# Mutating a minibinder against a Mycobacteriales release factor domain protein

The target is a prokaryotic-type class I peptide chain release factors domain-containing protein from Mycobacteriales.

Target sequence: MLQVLHASHNGTLYRHHLQCTADIADLIRESHLETLTSTDGEIDFWFTPSTSPGHQGVNRKATEIFLATTKFSARNVPLLRGRLVLATHTPAGELAGLTDAHMQRISQALTSITWLQSRILDARHARDERSQRRASTAENKKRLEEWWKV

Starting binder: PSLARRALNNYLAFREFGGEREAIESLEVHARHMDEADFDELIRLAPEEYRGELRRFARRFLRRRR

Predicted complex (target, then binder):
């Protein structure tokens, strides 16, 4: 059993124990998964690039952790969306559970977010919500898919 | 996602939302887990405009390992 963190839409981080990547897909409620990783290479942010309505909302807590663990600025950090799972990997690159040190780092990351960074993220989140309300159409879906196009 | 896909995602995030230096630093971190087949997949998955940079990175990294 591997300890991970589930970053849900309600702004809470939940400890979970899982066995494999299929369990991550169950938590996120989508089979197509991608990851982004912290600058030190230790924390993997699992998410879905799906543009279905249930996966478009900004995950503020996950975005803050990602901002604090990468070299992005608050203005430039990619807004993470939907449910996320935070985990790590082995030296061979296979899924692994978070250690106590990882958990401490994540907790410290959240407390490191400055008032100014929070204000910038507030503004970006509000802008995104206005954009989402207008664009329940293929145009918004195409824009989001283009960001992850490969 | 494969190792190549994971490396590509971070690389593209930095190229799109950050800078070239940060994108290359990200590749260094991911490359530690990658073999030659993984680099071939990375380059194949990448948008055409980035393939040259990724080929140069892969050649440089694999040379250092030899």
């Amino acid at each position: 059993m591997l300890q991970v963190l589930h970053a849900s839409h309600n702004g809470t981080l939940y400890r979970h124990h899982l066995q494999c990547t299929a369990d991550i897909a169950d938590l996120i409620r989508e089979s197509h998964l991608e990851t982004l990783t912290s600058t030190d290479g230790e924390i993997d942010f699992w998410f879905t690039p799906s543009t279905s309505p249930g996966h478009q909302g900004v995950n503020r807590k996950a975005t803050e952790i990602f901002l604090a663990t990468t070299k992005f600025s608050a203005r430039n950090v990619p807004l993470l969306r939907g449910r996320l799972v935070l985990a790590t990997h082995t030296p061979a690159g296979e899924l692994a559970g978070l250690t106590d040190a990882h958990m401490q780092r994540i907790s410290q990351a959240l407390t490191s977010i400055t008032w100014l960074q929070s204000r910038i993220l507030d503004a970006r989140h509000a802008r995104d919500e206005r954009s989402q309300r207008r664009a329940s159409t293929a145009e918004n879906k195409k824009r989001l898919e283009e960001w992850w196009k490969v | 996602p494969s190792l190549a896909r994971r490396a590509l995602n971070n690389y593209l995030a930095f190229r799109e939302f950050g800078g070239e230096r940060e994108a290359i630093e990200s590749l260094e971190v991911h490359a530690r887990h990658m073999d030659e087949a993984d680099f071939d997949e990375l380059i194949r998955l990448a948008p055409e405009e980035y393939r040259g940079e990724l080929r140069r990175f892969a050649r440089r990294f694999l040379r250092r390992r030899r």

All structures and binding effects here are predicted from computer models, not measured.

## 1. Asn10

Q: Is threonine in place of the binder's Asn10 deleterious to binding?

A: Yes, severely, the prediction says. In the starting design, our first template, Asn10 in helix 1 packs against the target's Leu36 and Thr37 and hydrogen-bonds to the Thr37 backbone. The mutant has no reliable pose, perhaps because shorter, branched threonine cannot make that bond.

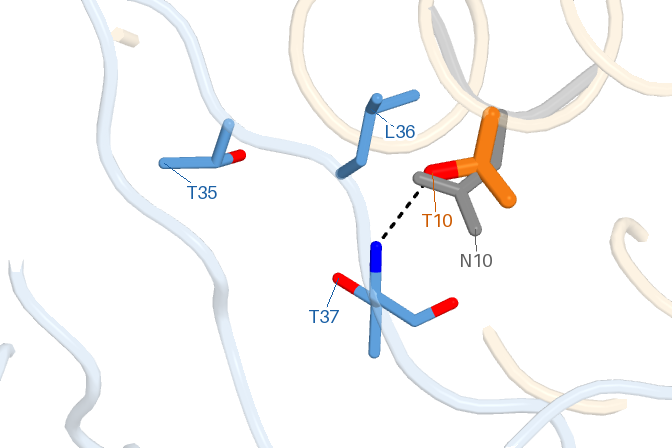
Threonine (orange) replaces Asn10 (gray) beside target Thr35, Leu36 and Thr37 (blue). Throughout, dashed lines are the polar contacts of just the one model drawn; only those that persist from model to model count as bonds in the text.

## 2. Leu3 and Glu22

Q: Which binds more tightly, the template or a mutant with alanine in place of Leu3 and serine in place of Glu22?

A: The template, by a wide predicted margin. Leu3 in helix 1 grazes the target's Ala92 and Gly93, while Glu22 in helix 2 rests against its Lys71. With both shortened, no convincing complex emerges, and neither mutation can be blamed alone.

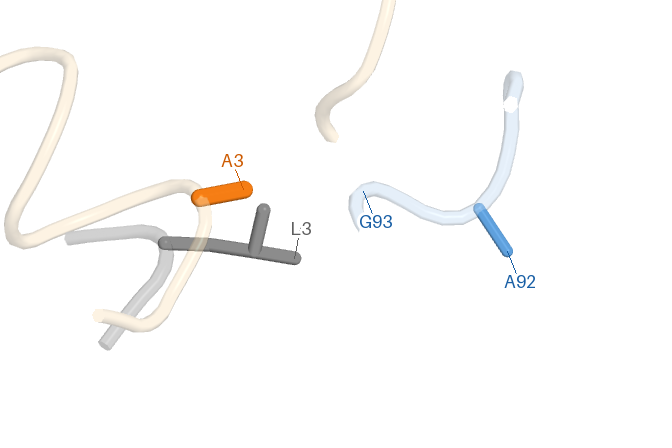
Alanine replaces Leu3 near target Ala92 and Gly93.

## 3. Arg5

Q: What would you expect from phenylalanine in place of Arg5?

A: Expect much weaker binding. This helix 1 arginine lies against the target's Glu34 and Val150, and the mutant's placement is uncertain. An uncharged ring may be a poor neighbor for the acidic glutamate.

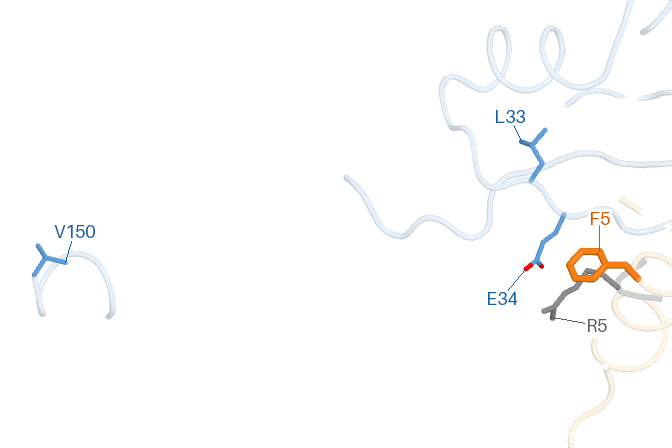
Phenylalanine replaces Arg5 near target Leu33, Glu34 and Val150.

## 4. Pro47

Q: Which way does leucine in place of Pro47 shift affinity?

A: Sharply downward, in the prediction, with no dependable pose. This loop proline has no steady target contact here, so contacts do not explain the loss. Its rigidity may help shape the binder.

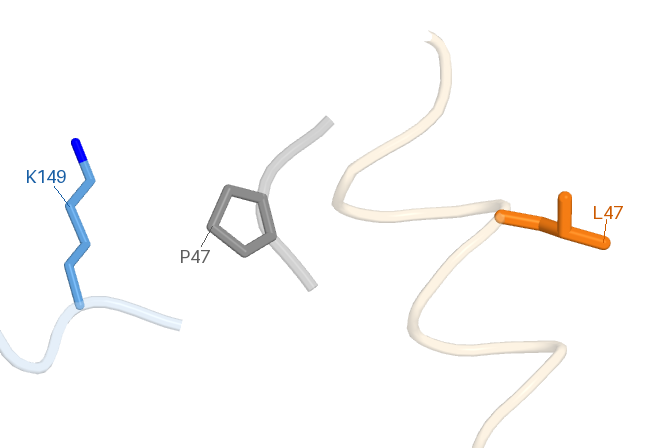
Leucine replaces Pro47 near target Lys149, with the mutant laid onto the template's pose.

## 5. Phe14

Q: Is tyrosine in place of Phe14 likely to gain or lose affinity?

A: Likely to gain. Phe14 in helix 1 packs against the target's Phe72. Tyrosine keeps that contact, adds packing on Lys71, and hydrogen-bonds to Thr39 and the Lys71 backbone. Its hydroxyl seems to suit the polar rim of this aromatic patch.

Elsewhere, the binder's Arg6 gains a salt bridge to target Asp44, though Pro1, Arg5 and His33 each give up an interaction. This mutant becomes the template.

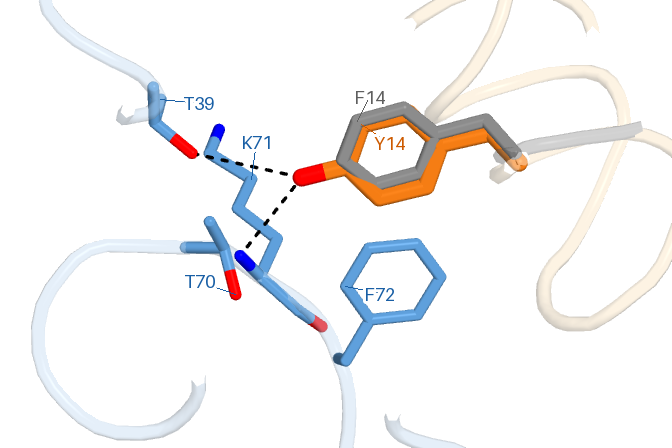
Tyrosine replaces Phe14 among target Thr39, Thr70, Lys71 and Phe72.

## 6. Val29

Q: Does tyrosine in place of Val29 harm binding?

A: Yes, the predicted harm is large. Val29 in helix 2 only brushes the target's Thr39–Gly41 loop. Tyrosine packs against all three residues and hydrogen-bonds to the Asp40 and Gly41 backbone. These added contacts do not account for a loss, though the ring may crowd the loop.

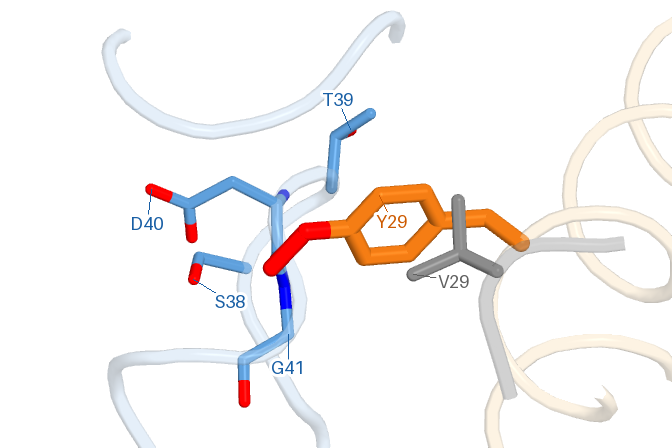
Tyrosine replaces Val29 beside target Ser38, Thr39, Asp40 and Gly41.

## 7. Asn10 and Phe17

Q: Does the template bind more tightly than a mutant with tyrosine in place of Asn10 and glutamine in place of Phe17?

A: Yes, far more tightly, as modelled. The mutant docks differently. Position 10 leaves the target's Leu36 and Thr37 for its Asp26 and Leu27. Position 17, also in helix 1, leaves target Phe72, Asn76 and Pro78 for target Tyr14 and Arg15. The mutations cannot be separated, but the result fits a need for asparagine at position 10.

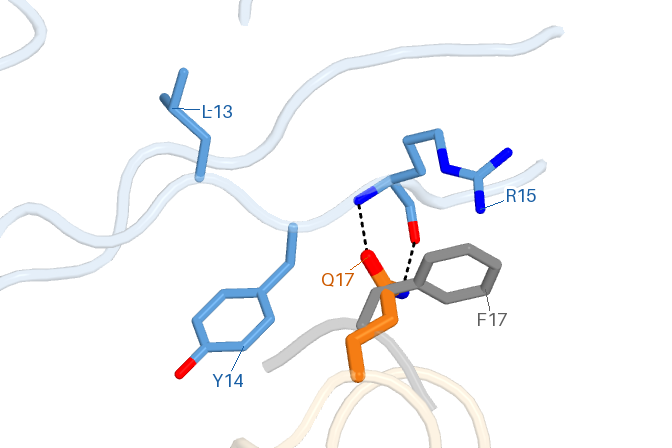
Glutamine replaces Phe17 near target Leu13, Tyr14 and Arg15, with the old binder laid onto the new pose.

## 8. Ile24 and Val29

Q: What should we expect from aspartate in place of Ile24 together with proline in place of Val29?

A: Expect a large drop in binding. Position 24 makes no lasting target contact either way, while Pro29 packs against the target's Asp40 and Gly41. The binder's Leu3 and Arg6 each lose a packing contact. Either mutation could destabilize helix 2, since proline disrupts helices and aspartate is a poor substitute for a hydrophobic residue.

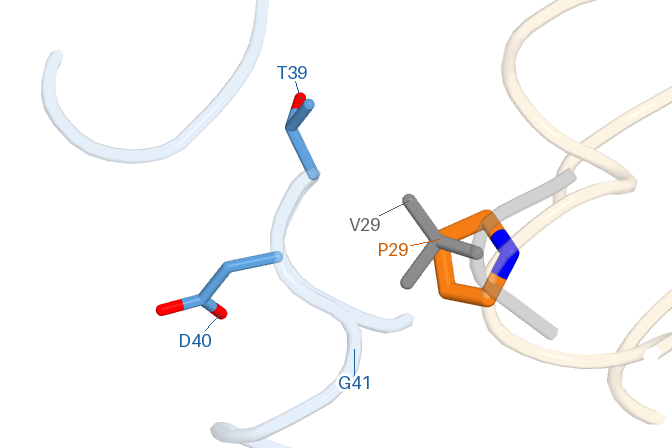
Proline replaces Val29 beside target Thr39, Asp40 and Gly41.

## 9. Ala13

Q: In which direction does leucine in place of Ala13 move affinity?

A: Predicted affinity falls steeply. Ala13 in helix 1 lightly touches the target's Leu36, Phe72 and Pro78. Leucine packs against these and Phe66, but the binder's Phe17 loses its backbone hydrogen bond to target Asn76. The patch is hydrophobic, yet may be too shallow for leucine.

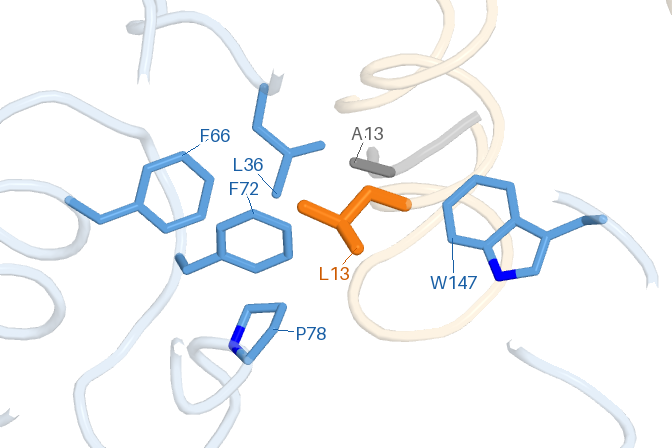
Leucine replaces Ala13 among target Leu36, Phe66, Phe72, Pro78 and Trp147.

## 10. Leu3

Q: Would isoleucine in place of Leu3 gain or lose affinity?

A: It would likely lose. Leu3 now packs against the target's Ala92 and Gly93, whereas isoleucine holds no steady contact, and the binder's His33 slips off target Pro91. Branching close to the backbone may keep isoleucine from reaching this loop.

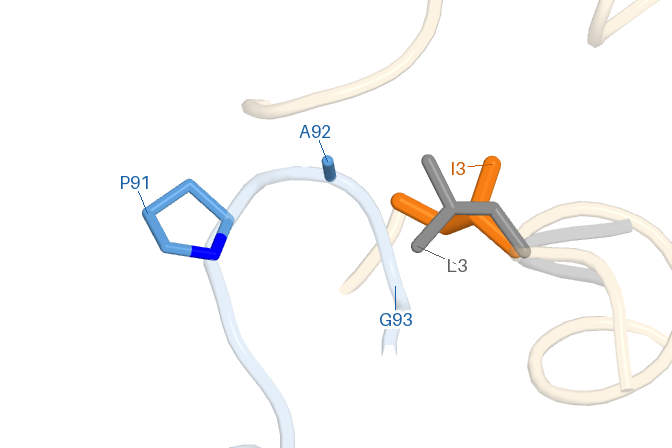
Isoleucine replaces Leu3 near target Pro91, Ala92 and Gly93.

## 11. Leu3

Q: Is asparagine in place of Leu3 deleterious?

A: No, it is predicted to help. Asparagine trades leucine's packing on the target's Ala92 and Gly93 for a hydrogen bond to the Pro91 backbone, and the binder's His30 picks up target Thr37. Exposed loop backbone plausibly favors a compact polar partner. This mutant is the new template.

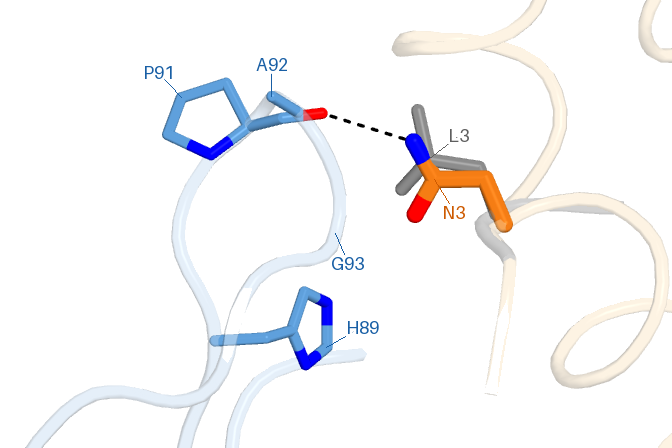
Asparagine replaces Leu3 near target His89, Pro91, Ala92 and Gly93.

## 12. Leu45

Q: Which binds more tightly, the template or a mutant with isoleucine in place of Leu45?

A: Neither; the predictions look about equivalent. Leu45 in helix 3 has no consistent target contact in this template, and isoleucine just skims the target's Val150. A conservative swap at the margin seems to matter little, and leucine stays.

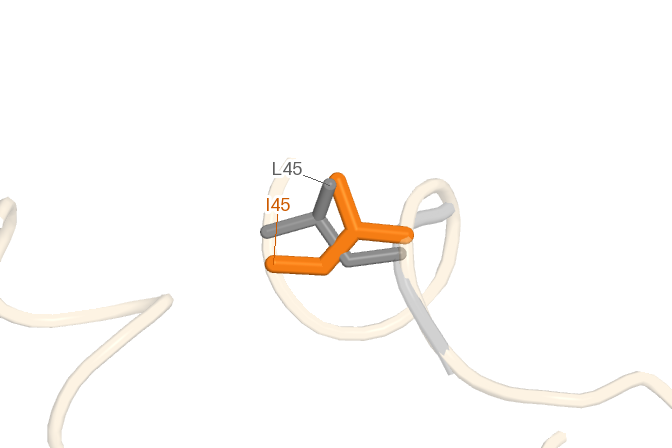
Isoleucine replaces Leu45, with no target residue close enough to draw.

## 13. Phe17 and Glu22

Q: What would you expect from lysine in place of Phe17 plus leucine in place of Glu22?

A: Stronger binding, probably. Lys17 loses phenylalanine's contact with the target's Trp147 but keeps Phe72, Pro78 and the backbone hydrogen bond to Asn76. It adds packing on Asn76 and a hydrogen bond to the Val150 backbone. Lysine's hydrocarbon stem can plausibly stand in for the ring while its tip reaches a polar partner.

Leu22 packs against target Lys71, which Glu22 was only grazing. The binder's Asn9 also gains target Trp147, and its Leu12 and Glu16 gain Trp148. The mutations share the credit, and both enter the template.

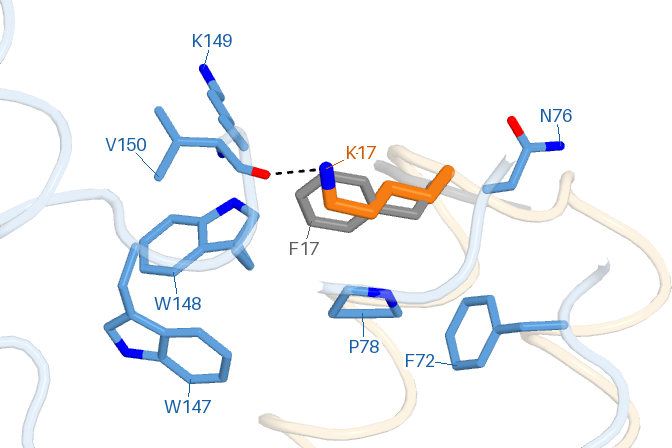
Lysine replaces Phe17 among target Phe72, Asn76, Pro78 and Trp147 through Val150.

## 14. Leu12

Q: How does glutamate in place of Leu12 shift affinity?

A: Downward, most likely. Leu12 in helix 1 packs against the target's Trp148, and glutamate lets go, presumably because a charged group suits the ring poorly. The binder's Asn9 and Glu16 lose their tryptophan contacts too, and Arg6 loses its hydrogen bond to target His89.

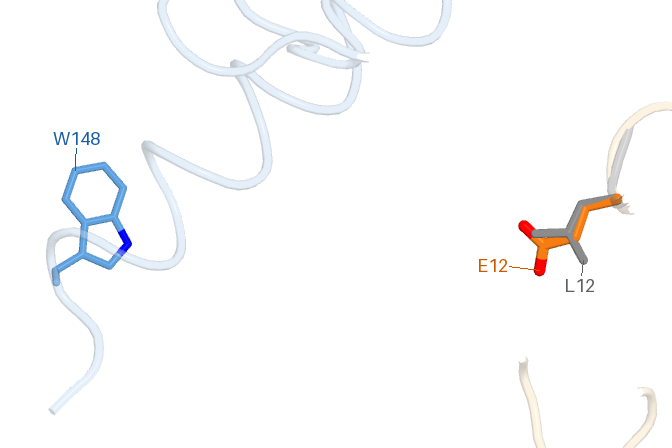
Glutamate replaces Leu12 near target Trp148.

## 15. His33

Q: Is affinity gained or lost with proline in place of His33?

A: Likely lost. His33 in helix 2 rests on the target's Pro91, which proline hardly reaches. The binder's Arg6 loses its packing on target Asp44 and its hydrogen bond to His89, while Lys17 comes near the like-charged target Arg124. Proline may distort the helix and shift the fit.

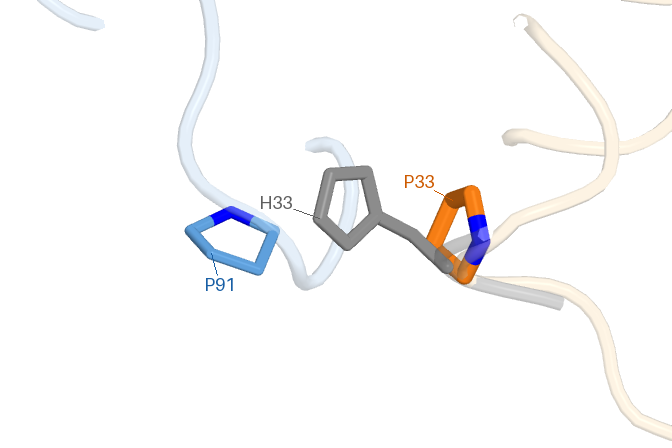
Proline replaces His33 near target Pro91.

## 16. Arg6

Q: Is lysine in place of Arg6 bad for binding?

A: Yes, according to the prediction. From helix 1, Arg6 packs against the target's Asp44 and His89, forms a salt bridge with the former, and hydrogen-bonds to the latter and to the Gly93 backbone. Lysine keeps only the Gly93 bond.

The binder's Tyr14 and His33 gain hydrogen bonds to target backbone, while Asn3 and Asn9 lose theirs. Arginine's broad head group apparently serves several partners in a way that charge alone cannot.

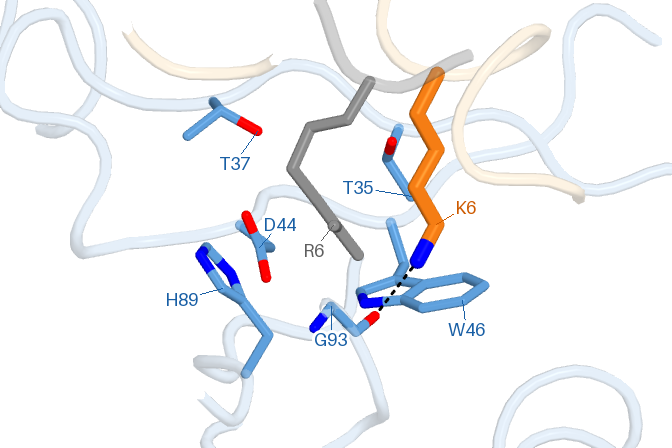
Lysine replaces Arg6 among target Thr35, Thr37, Asp44, Trp46, His89 and Gly93.

## 17. Asn3 and Gly18

Q: Which binds more tightly, the template or a mutant with tyrosine in place of Asn3 and arginine in place of Gly18?

A: The template is predicted to win by far. Tyr3 packs on the target's Gly93 but lacks asparagine's bond to the Pro91 backbone. In helix 1, Arg18 packs on target Phe72, which glycine only brushed, and hydrogen-bonds to the Lys71 backbone. However, the binder's Arg6 loses its salt bridge to target Asp44. Either bulky newcomer could be displacing the helix.

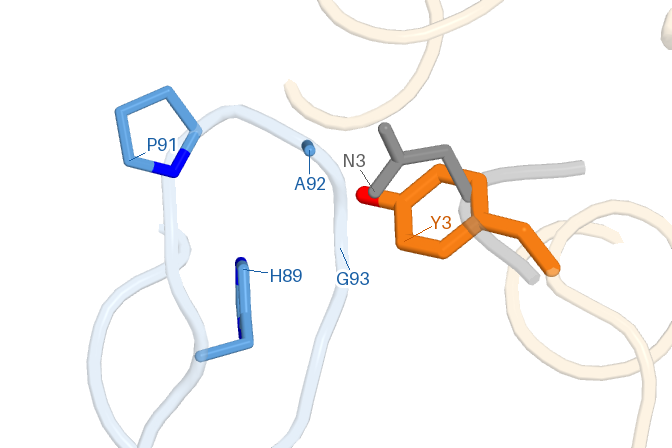
Tyrosine replaces Asn3 near target His89, Pro91, Ala92 and Gly93.

## What this target wants

The best design is mutant 13, which carries Asn3, Tyr14, Lys17 and Leu22. It is predicted to bind far better than the starting design, with a confidently modelled interface.

Final binder: PSNARRALNNYLAYREKGGERLAIESLEVHARHMDEADFDELIRLAPEEYRGELRRFARRFLRRRR

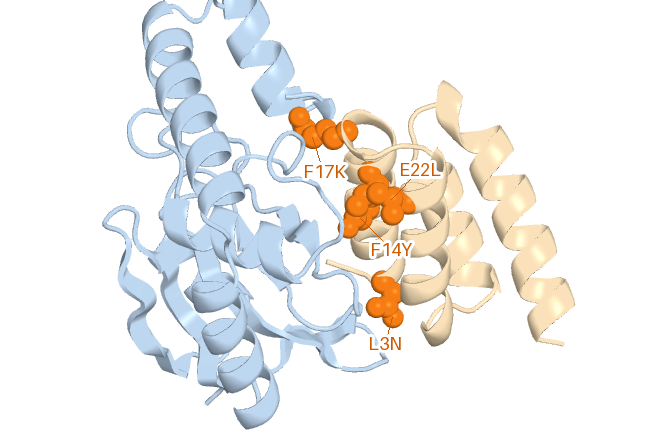
The final complex, with the target pale blue, the binder pale orange and the changed side chains as orange spheres.

The predictions favor an interface carried by helix 1. Toward its start, they favor polar side chains: Asn3 for the target's Pro91 backbone, Arg6 for its Asp44, His89 and Gly93, and Asn10 for its Thr37 backbone. Farther along, they favor hydrophobic Leu12 against target Trp148, a small residue at position 13, and Tyr14 to pack on target Phe72 while bonding to Thr39 and Lys71.

Lys17 and Leu22 are favored as a pair, and His33 suits the target's Pro91. The binder's Asn9 hydrogen-bonds to target Glu34 and Thr35, and its Glu25 forms a salt bridge with target Lys71, though neither was mutated.

The models discourage extra bulk at positions 13 and 29, proline in helix 2, negative charge at position 12, phenylalanine at position 5 and leucine at position 47. Even lysine for arginine at position 6 lowers predicted binding, and added contacts are no guarantee of a better design.